# Mutations in a nanobody against CbiG

The target was the cobalamin biosynthesis protein CbiG from an unclassified Mesorhizobium, or possibly one domain of it.

Target sequence: MELGEAMIIAGIGCRRAAGVEEILAAVRATLDHYQVAPERLAALATGSIKTGEPGIIEAAKQLNVPLKLVSSVELTKADNHALSVSERSLELTGVGSLSEAAALGAGGAGARLLGVRLAVGSVTCALAQTDGEISR

Starting nanobody (VHH) sequence: QVQLQESGGGLVQAGGSLRLSCAVSGIAASSALMYWYRQAPGKQRELVAIILRSGKTLYADSAKGRFTISRDNTKNTVYLQMDNLKPEDTAVYYCNAQRGLASYWGQGTQVTVSS

Residues are numbered sequentially along each chain, not by an antibody scheme. All structures and binding effects here were model predictions, and experiments might show something different.

The site was a largely helical surface, with target Val120 and Gly121 on a neighboring strand and loop. At one end, the nanobody's CDR2 met the acidic target pair Glu21 and Glu22. In the middle, binder Leu33, Tyr35 and Ile50 gathered around the small target Ala25, while CDR3 hydrogen-bonded to target Arg28. At the other end, the binder's framework residues Tyr37, Gln44, Arg45 and Trp105 covered target Asp32 and His33. Each variant was compared with the parent sequence, meaning the best design up to that point.

1. L33I, set against the parent sequence, was predicted to be about equivalent. In CDR1, Leu33 had rested against target Leu24 and Ala25, whereas the β-branched isoleucine leaned on Glu21. Binder Tyr35 lost its hydrogen bond to the backbone of target Ala25, and binder Ser54 its backbone hydrogen bond to Glu21. The new packing may have offset those losses, and the mutation was not kept.

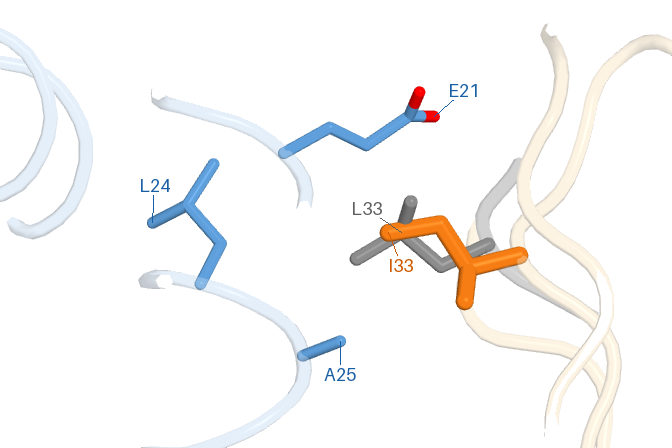
L33I is shown with the old side chain in gray, the new one in orange, and target Glu21, Leu24 and Ala25 in blue. Only one of the repeated predictions is pictured each time, with dashes for its possible hydrogen bonds; some don't hold up in repeat predictions, and the text doesn't count them.

2. The predicted effect of L101T on binding, judged against the parent sequence, was a reduction. The backbone of Leu101 in CDR3 had hydrogen-bonded to target Arg28, but threonine made no lasting contact. Binder Gln98 also came away from Arg28, Leu33 from target Leu24, and Ser54 from target Glu21, although binder Leu58 reached target Val120. Since threonine offers the same backbone groups, the shorter, polar side chain probably altered how the loop sat.

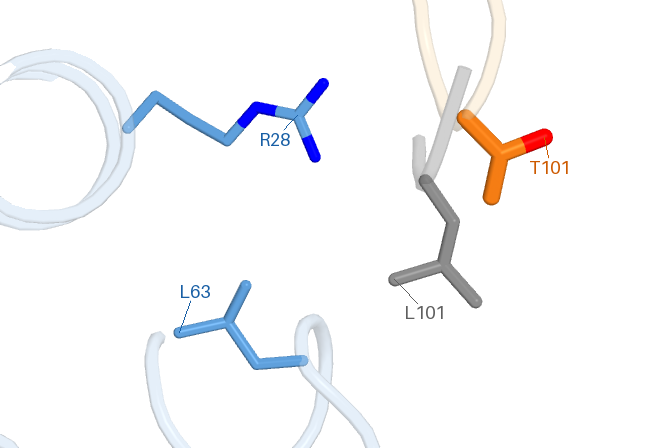
L101T is shown beside target Arg28 and Leu63.

3. With Y35E, the parent sequence was expected to remain by far the better binder. Tyr35 in CDR1 had lain over target Ala25 and hydrogen-bonded to its backbone. The glutamate variant could not be placed reliably on the target, so there were no new contacts to read. Removing a broad ring from the middle of the interface, and leaving a charge facing a methyl group, were both plausible costs.

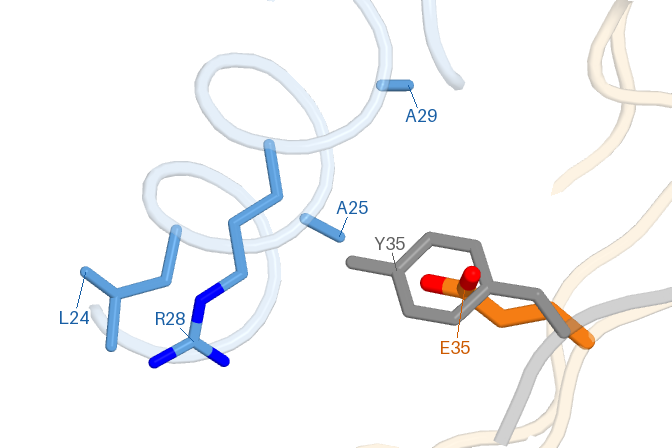
Y35E is shown with target Leu24, Ala25, Arg28 and Ala29.

4. The G100V variant was computed to bind about as strongly as the parent sequence. Glycine and valine at this CDR3 position made the same backbone hydrogen bond to target Arg28. The loop apparently had room for a branched side chain but gained nothing from it, and Gly100 stayed.

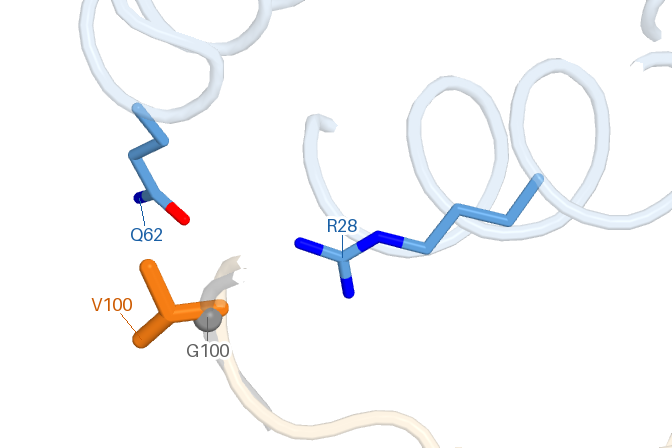
G100V is shown near target Arg28 and Gln62.

5. L52Y greatly weakened predicted affinity for the target. Leu52 in CDR2 had packed against target Glu21, and with tyrosine no dependable binding mode emerged. Although charged at its tip, glutamate has a hydrocarbon stem that a leucine can lie along, and the longer, rigid ring may not have fitted that space.

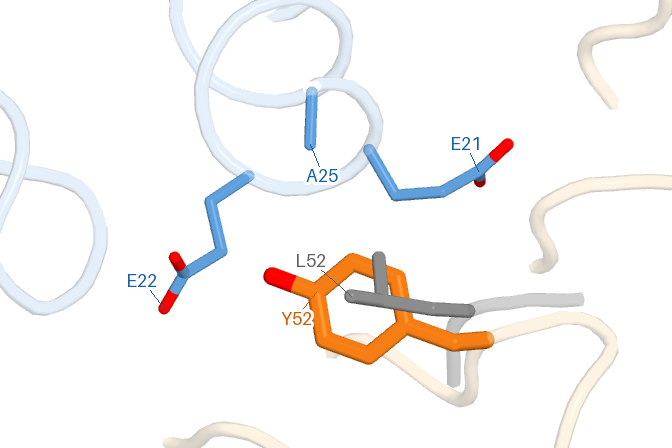
L52Y is shown with target Glu21, Glu22 and Ala25.

6. Modeling suggested that, upon R53T, the binder gained affinity for the target. Arg53 in CDR2 had formed a salt bridge with target Glu21. Threonine replaced it with a side-chain hydrogen bond and preserved both the packing and the backbone hydrogen bond, although neighboring Ser54 lost its own bond to Glu21. A short hydroxyl side chain loses less freedom on binding than arginine does, which may have outweighed the lost charge pair. R53T was carried forward.

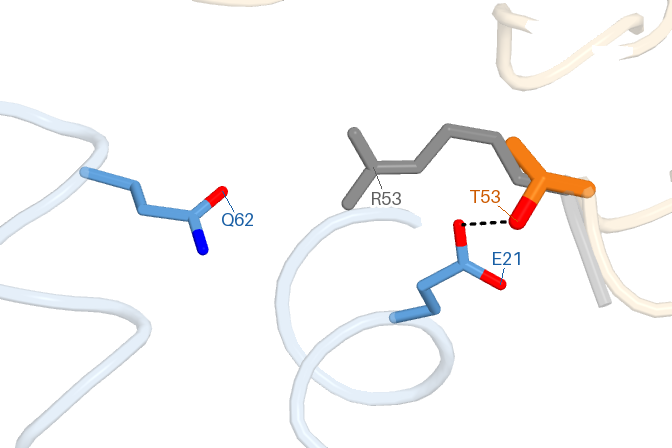
R53T is shown with target Glu21 and Gln62.

7. L33I, set against the parent sequence now carrying Thr53, was predicted to be better. In this background, binder Leu33 had touched target Glu21, Leu24 and Ala25. Isoleucine kept only Glu21, and framework Leu47 lost its contact with target Val120, so the contacts did not explain the gain. The same mutation had been neutral alongside Arg53, suggesting that positions 33 and 53 influenced each other, perhaps through their shared partner Glu21. L33I joined R53T in the parent sequence.

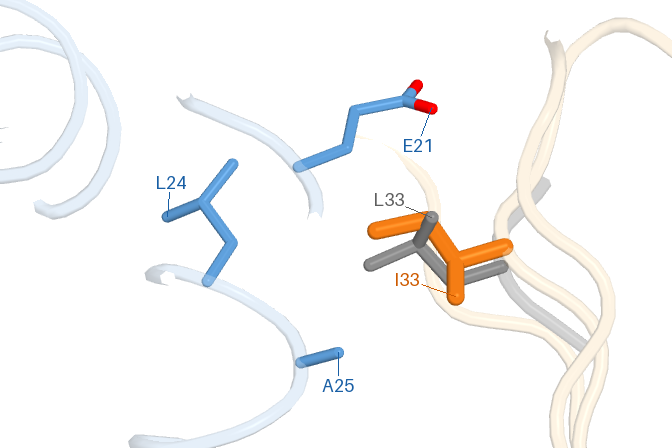
L33I is shown against target Glu21, Leu24 and Ala25.

8. The computed effect of I50L, relative to the parent sequence, was weaker binding. Ile50 in CDR2 had sat against target Ala25, whereas leucine only grazed Ala25 and Val120. Binder Leu58 picked up a contact with Val120, which evidently did not compensate. Alanine projects very little from a helix, so moving the branch point of its partner may have been enough to loosen the fit.

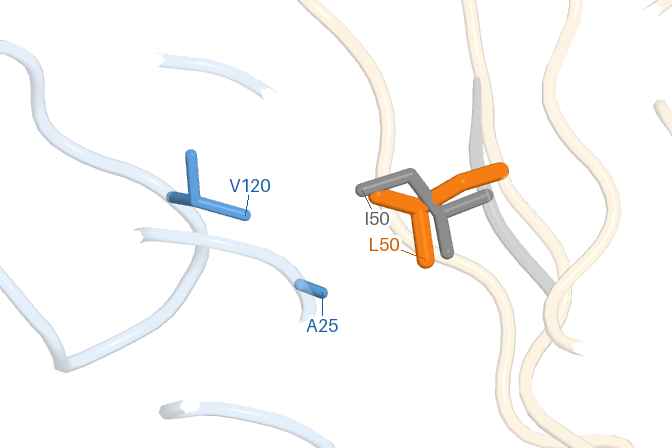
I50L is shown with target Ala25 and Val120.

9. Introducing L58R left the parent sequence as much the better binder in the predictions. Leu58 in CDR2 had rested on target Gly121, and the arginine variant had no well-defined placement. The patch formed by Gly121 and Val120 offers no acidic side chain, so a long, charged residue was probably a poor match, even with target Glu22 nearby.

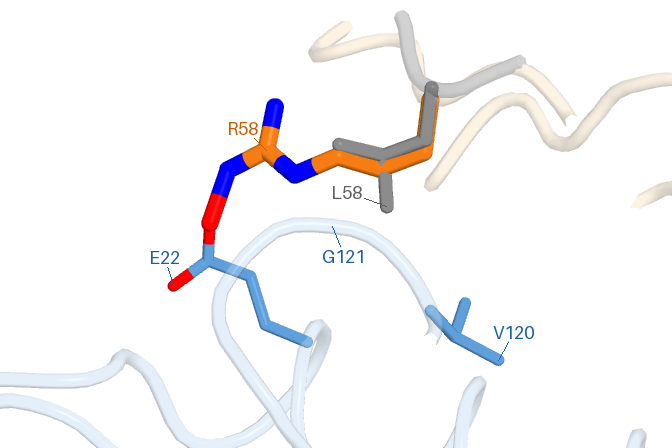
L58R is shown with target Glu22, Val120 and Gly121.

10. The K56Q variant was predicted to bind about as well as the parent sequence. Lys56 in CDR2 had made a salt bridge with target Glu22, which glutamine scarcely reached. That charge pair seemed to contribute little overall, as often happens when water competes for both partners. Lys56 was retained.

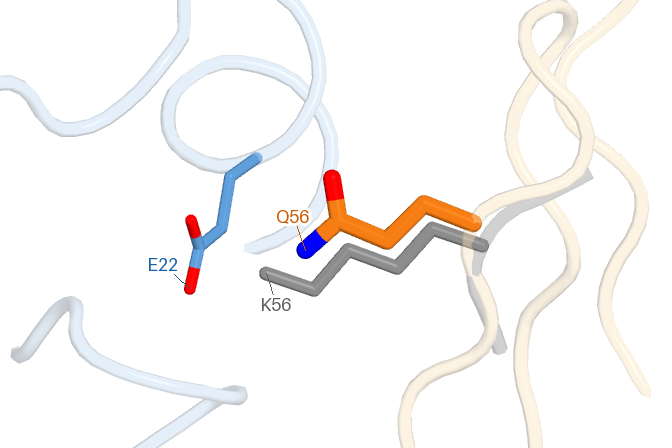
K56Q is shown beside target Glu22.

11. Y35L sharply lowered the modeled affinity. Binder Tyr35 had covered target Ala25, while leucine held no consistent contact. Binder Ile50 also lost Ala25, and Tyr37 lost target Asp32. New contacts appeared from binder Leu47 to target Val120, Leu58 to Glu22 and the Leu101 backbone to Arg28, but did not make up the difference. Taken with Y35E, this suggested that the position needed the reach and flat surface of tyrosine, and that hydrophobicity alone was insufficient.

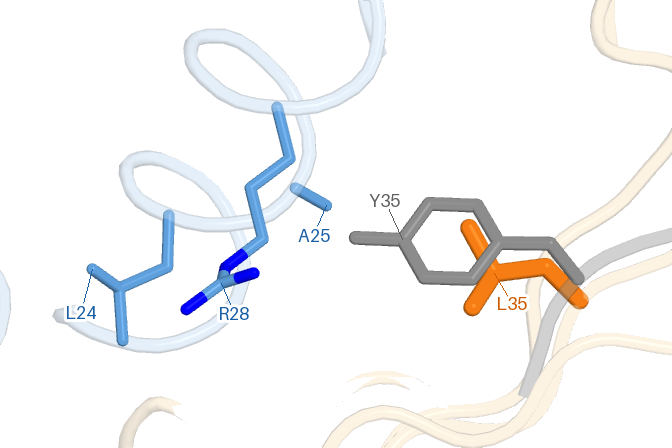
Y35L is shown with target Leu24, Ala25 and Arg28.

12. Modeling suggested that, upon L52A, the binder lost a great deal of affinity. Binder Leu52 had lain against target Glu21, and the alanine variant could not be positioned with any certainty. Crowding could hardly be the cause with so small a residue. More likely, a methyl group could not supply the packing that leucine had provided.

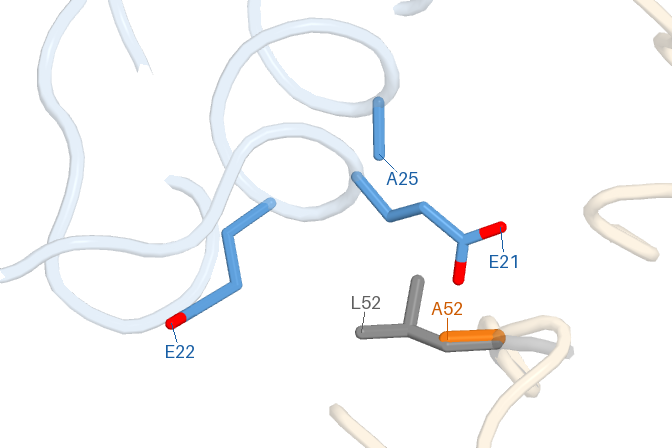
L52A is laid onto the earlier design's pose, with target Glu21, Glu22 and Ala25.

13. L58I, compared with the parent sequence, came out better in the predictions. Binder Leu58 had contacted target Gly121, whereas isoleucine settled against Val120, and framework Leu47 regained that same valine. Valine offers more nonpolar surface than glycine, so the gain plausibly came from this small hydrophobic cluster. L58I was carried forward with L33I/R53T.

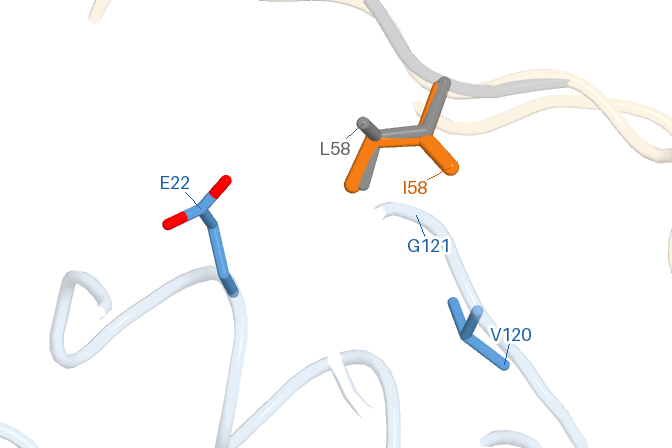
L58I is shown with target Glu22, Val120 and Gly121.

14. The predicted effect of L52K, judged against the updated parent sequence, was a large reduction in binding. Binder Leu52 had still been packed against target Glu21, and lysine gave no trustworthy complex. A positive charge might seem well suited to Glu21 and Glu22, but the branched, nonpolar shape of leucine appeared to matter more here.

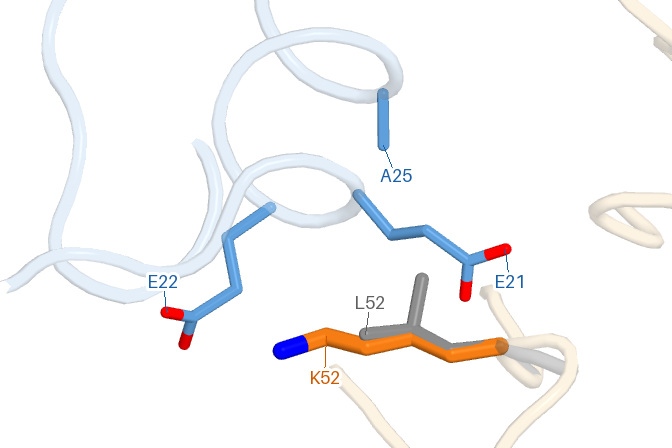
L52K is laid onto the earlier design's pose, with target Glu21, Glu22 and Ala25.

15. With L52P, the parent sequence was expected to be the far stronger binder. No reliable arrangement was found to replace the one in which binder Leu52 met target Glu21. Proline lacks the reach of leucine and also restricts the backbone, so it may have disturbed CDR2 as well as removing the packing.

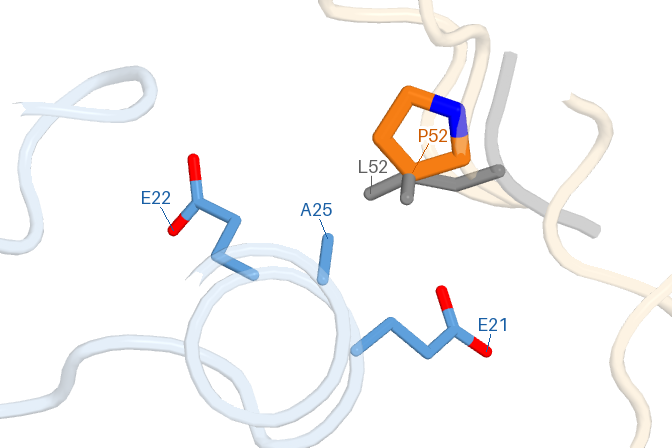
L52P is shown with target Glu21, Glu22 and Ala25.

16. The K56R variant was computed to bind about as strongly as the parent sequence. Arginine preserved the salt bridge from binder position 56 to target Glu22. Since neither keeping that bridge with arginine nor losing it with glutamine made much difference, the position appeared tolerant, and Lys56 stayed.

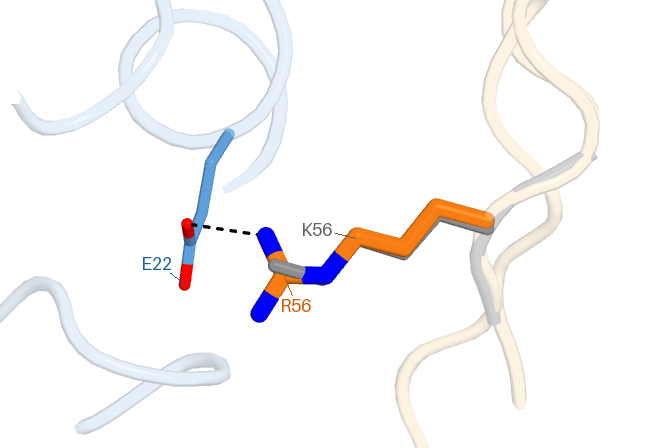
K56R is shown beside target Glu22.

The best design overall was L33I/R53T/L58I. It was predicted to bind far better than the starting nanobody, and its interface was modeled with confidence.

Final sequence: QVQLQESGGGLVQAGGSLRLSCAVSGIAASSAIMYWYRQAPGKQRELVAIILTSGKTIYADSAKGRFTISRDNTKNTVYLQMDNLKPEDTAVYYCNAQRGLASYWGQGTQVTVSS

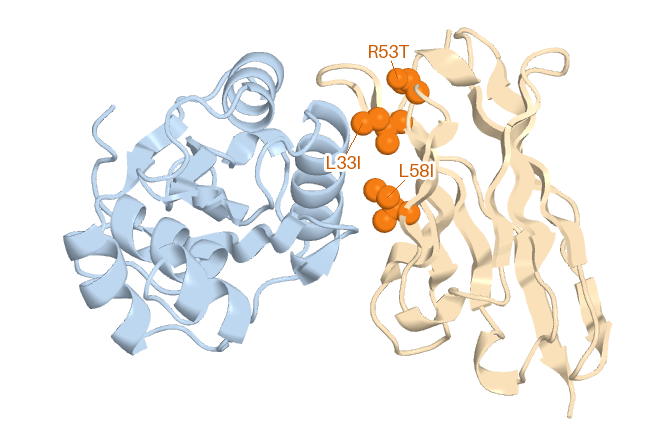
The whole final complex is shown with the target in pale blue, the binder in pale orange, and the side chains of L33I/R53T/L58I as orange spheres.

For this target, the predictions favored closely fitted side chains in CDR1 and CDR2. Target Ala25 was best served by the ring of binder Tyr35 and by isoleucine at position 50. Around target Glu21, they favored leucine at binder position 52, a short hydrogen-bonding threonine at 53 and, once that threonine was present, isoleucine at 33. Target Val120 suited a β-branched, nonpolar residue at binder position 58, supported by Leu47.

The framework contacts of Tyr37, Gln44, Arg45 and Trp105 with target Asp32 and His33 remained in the final model, though those positions were never varied. In CDR3, Gln98 lay against target Arg28, and Leu101, which was preferred to threonine, ended up against target Leu63. Binder positions 56 and 100 tolerated the replacements tried.

The predictions argued most strongly against replacing Leu52, trading Tyr35 for a smaller nonaromatic residue, or putting arginine at 58. Although the site is acidic, they favored shape and nonpolar packing over added positive charge at both 52 and 58.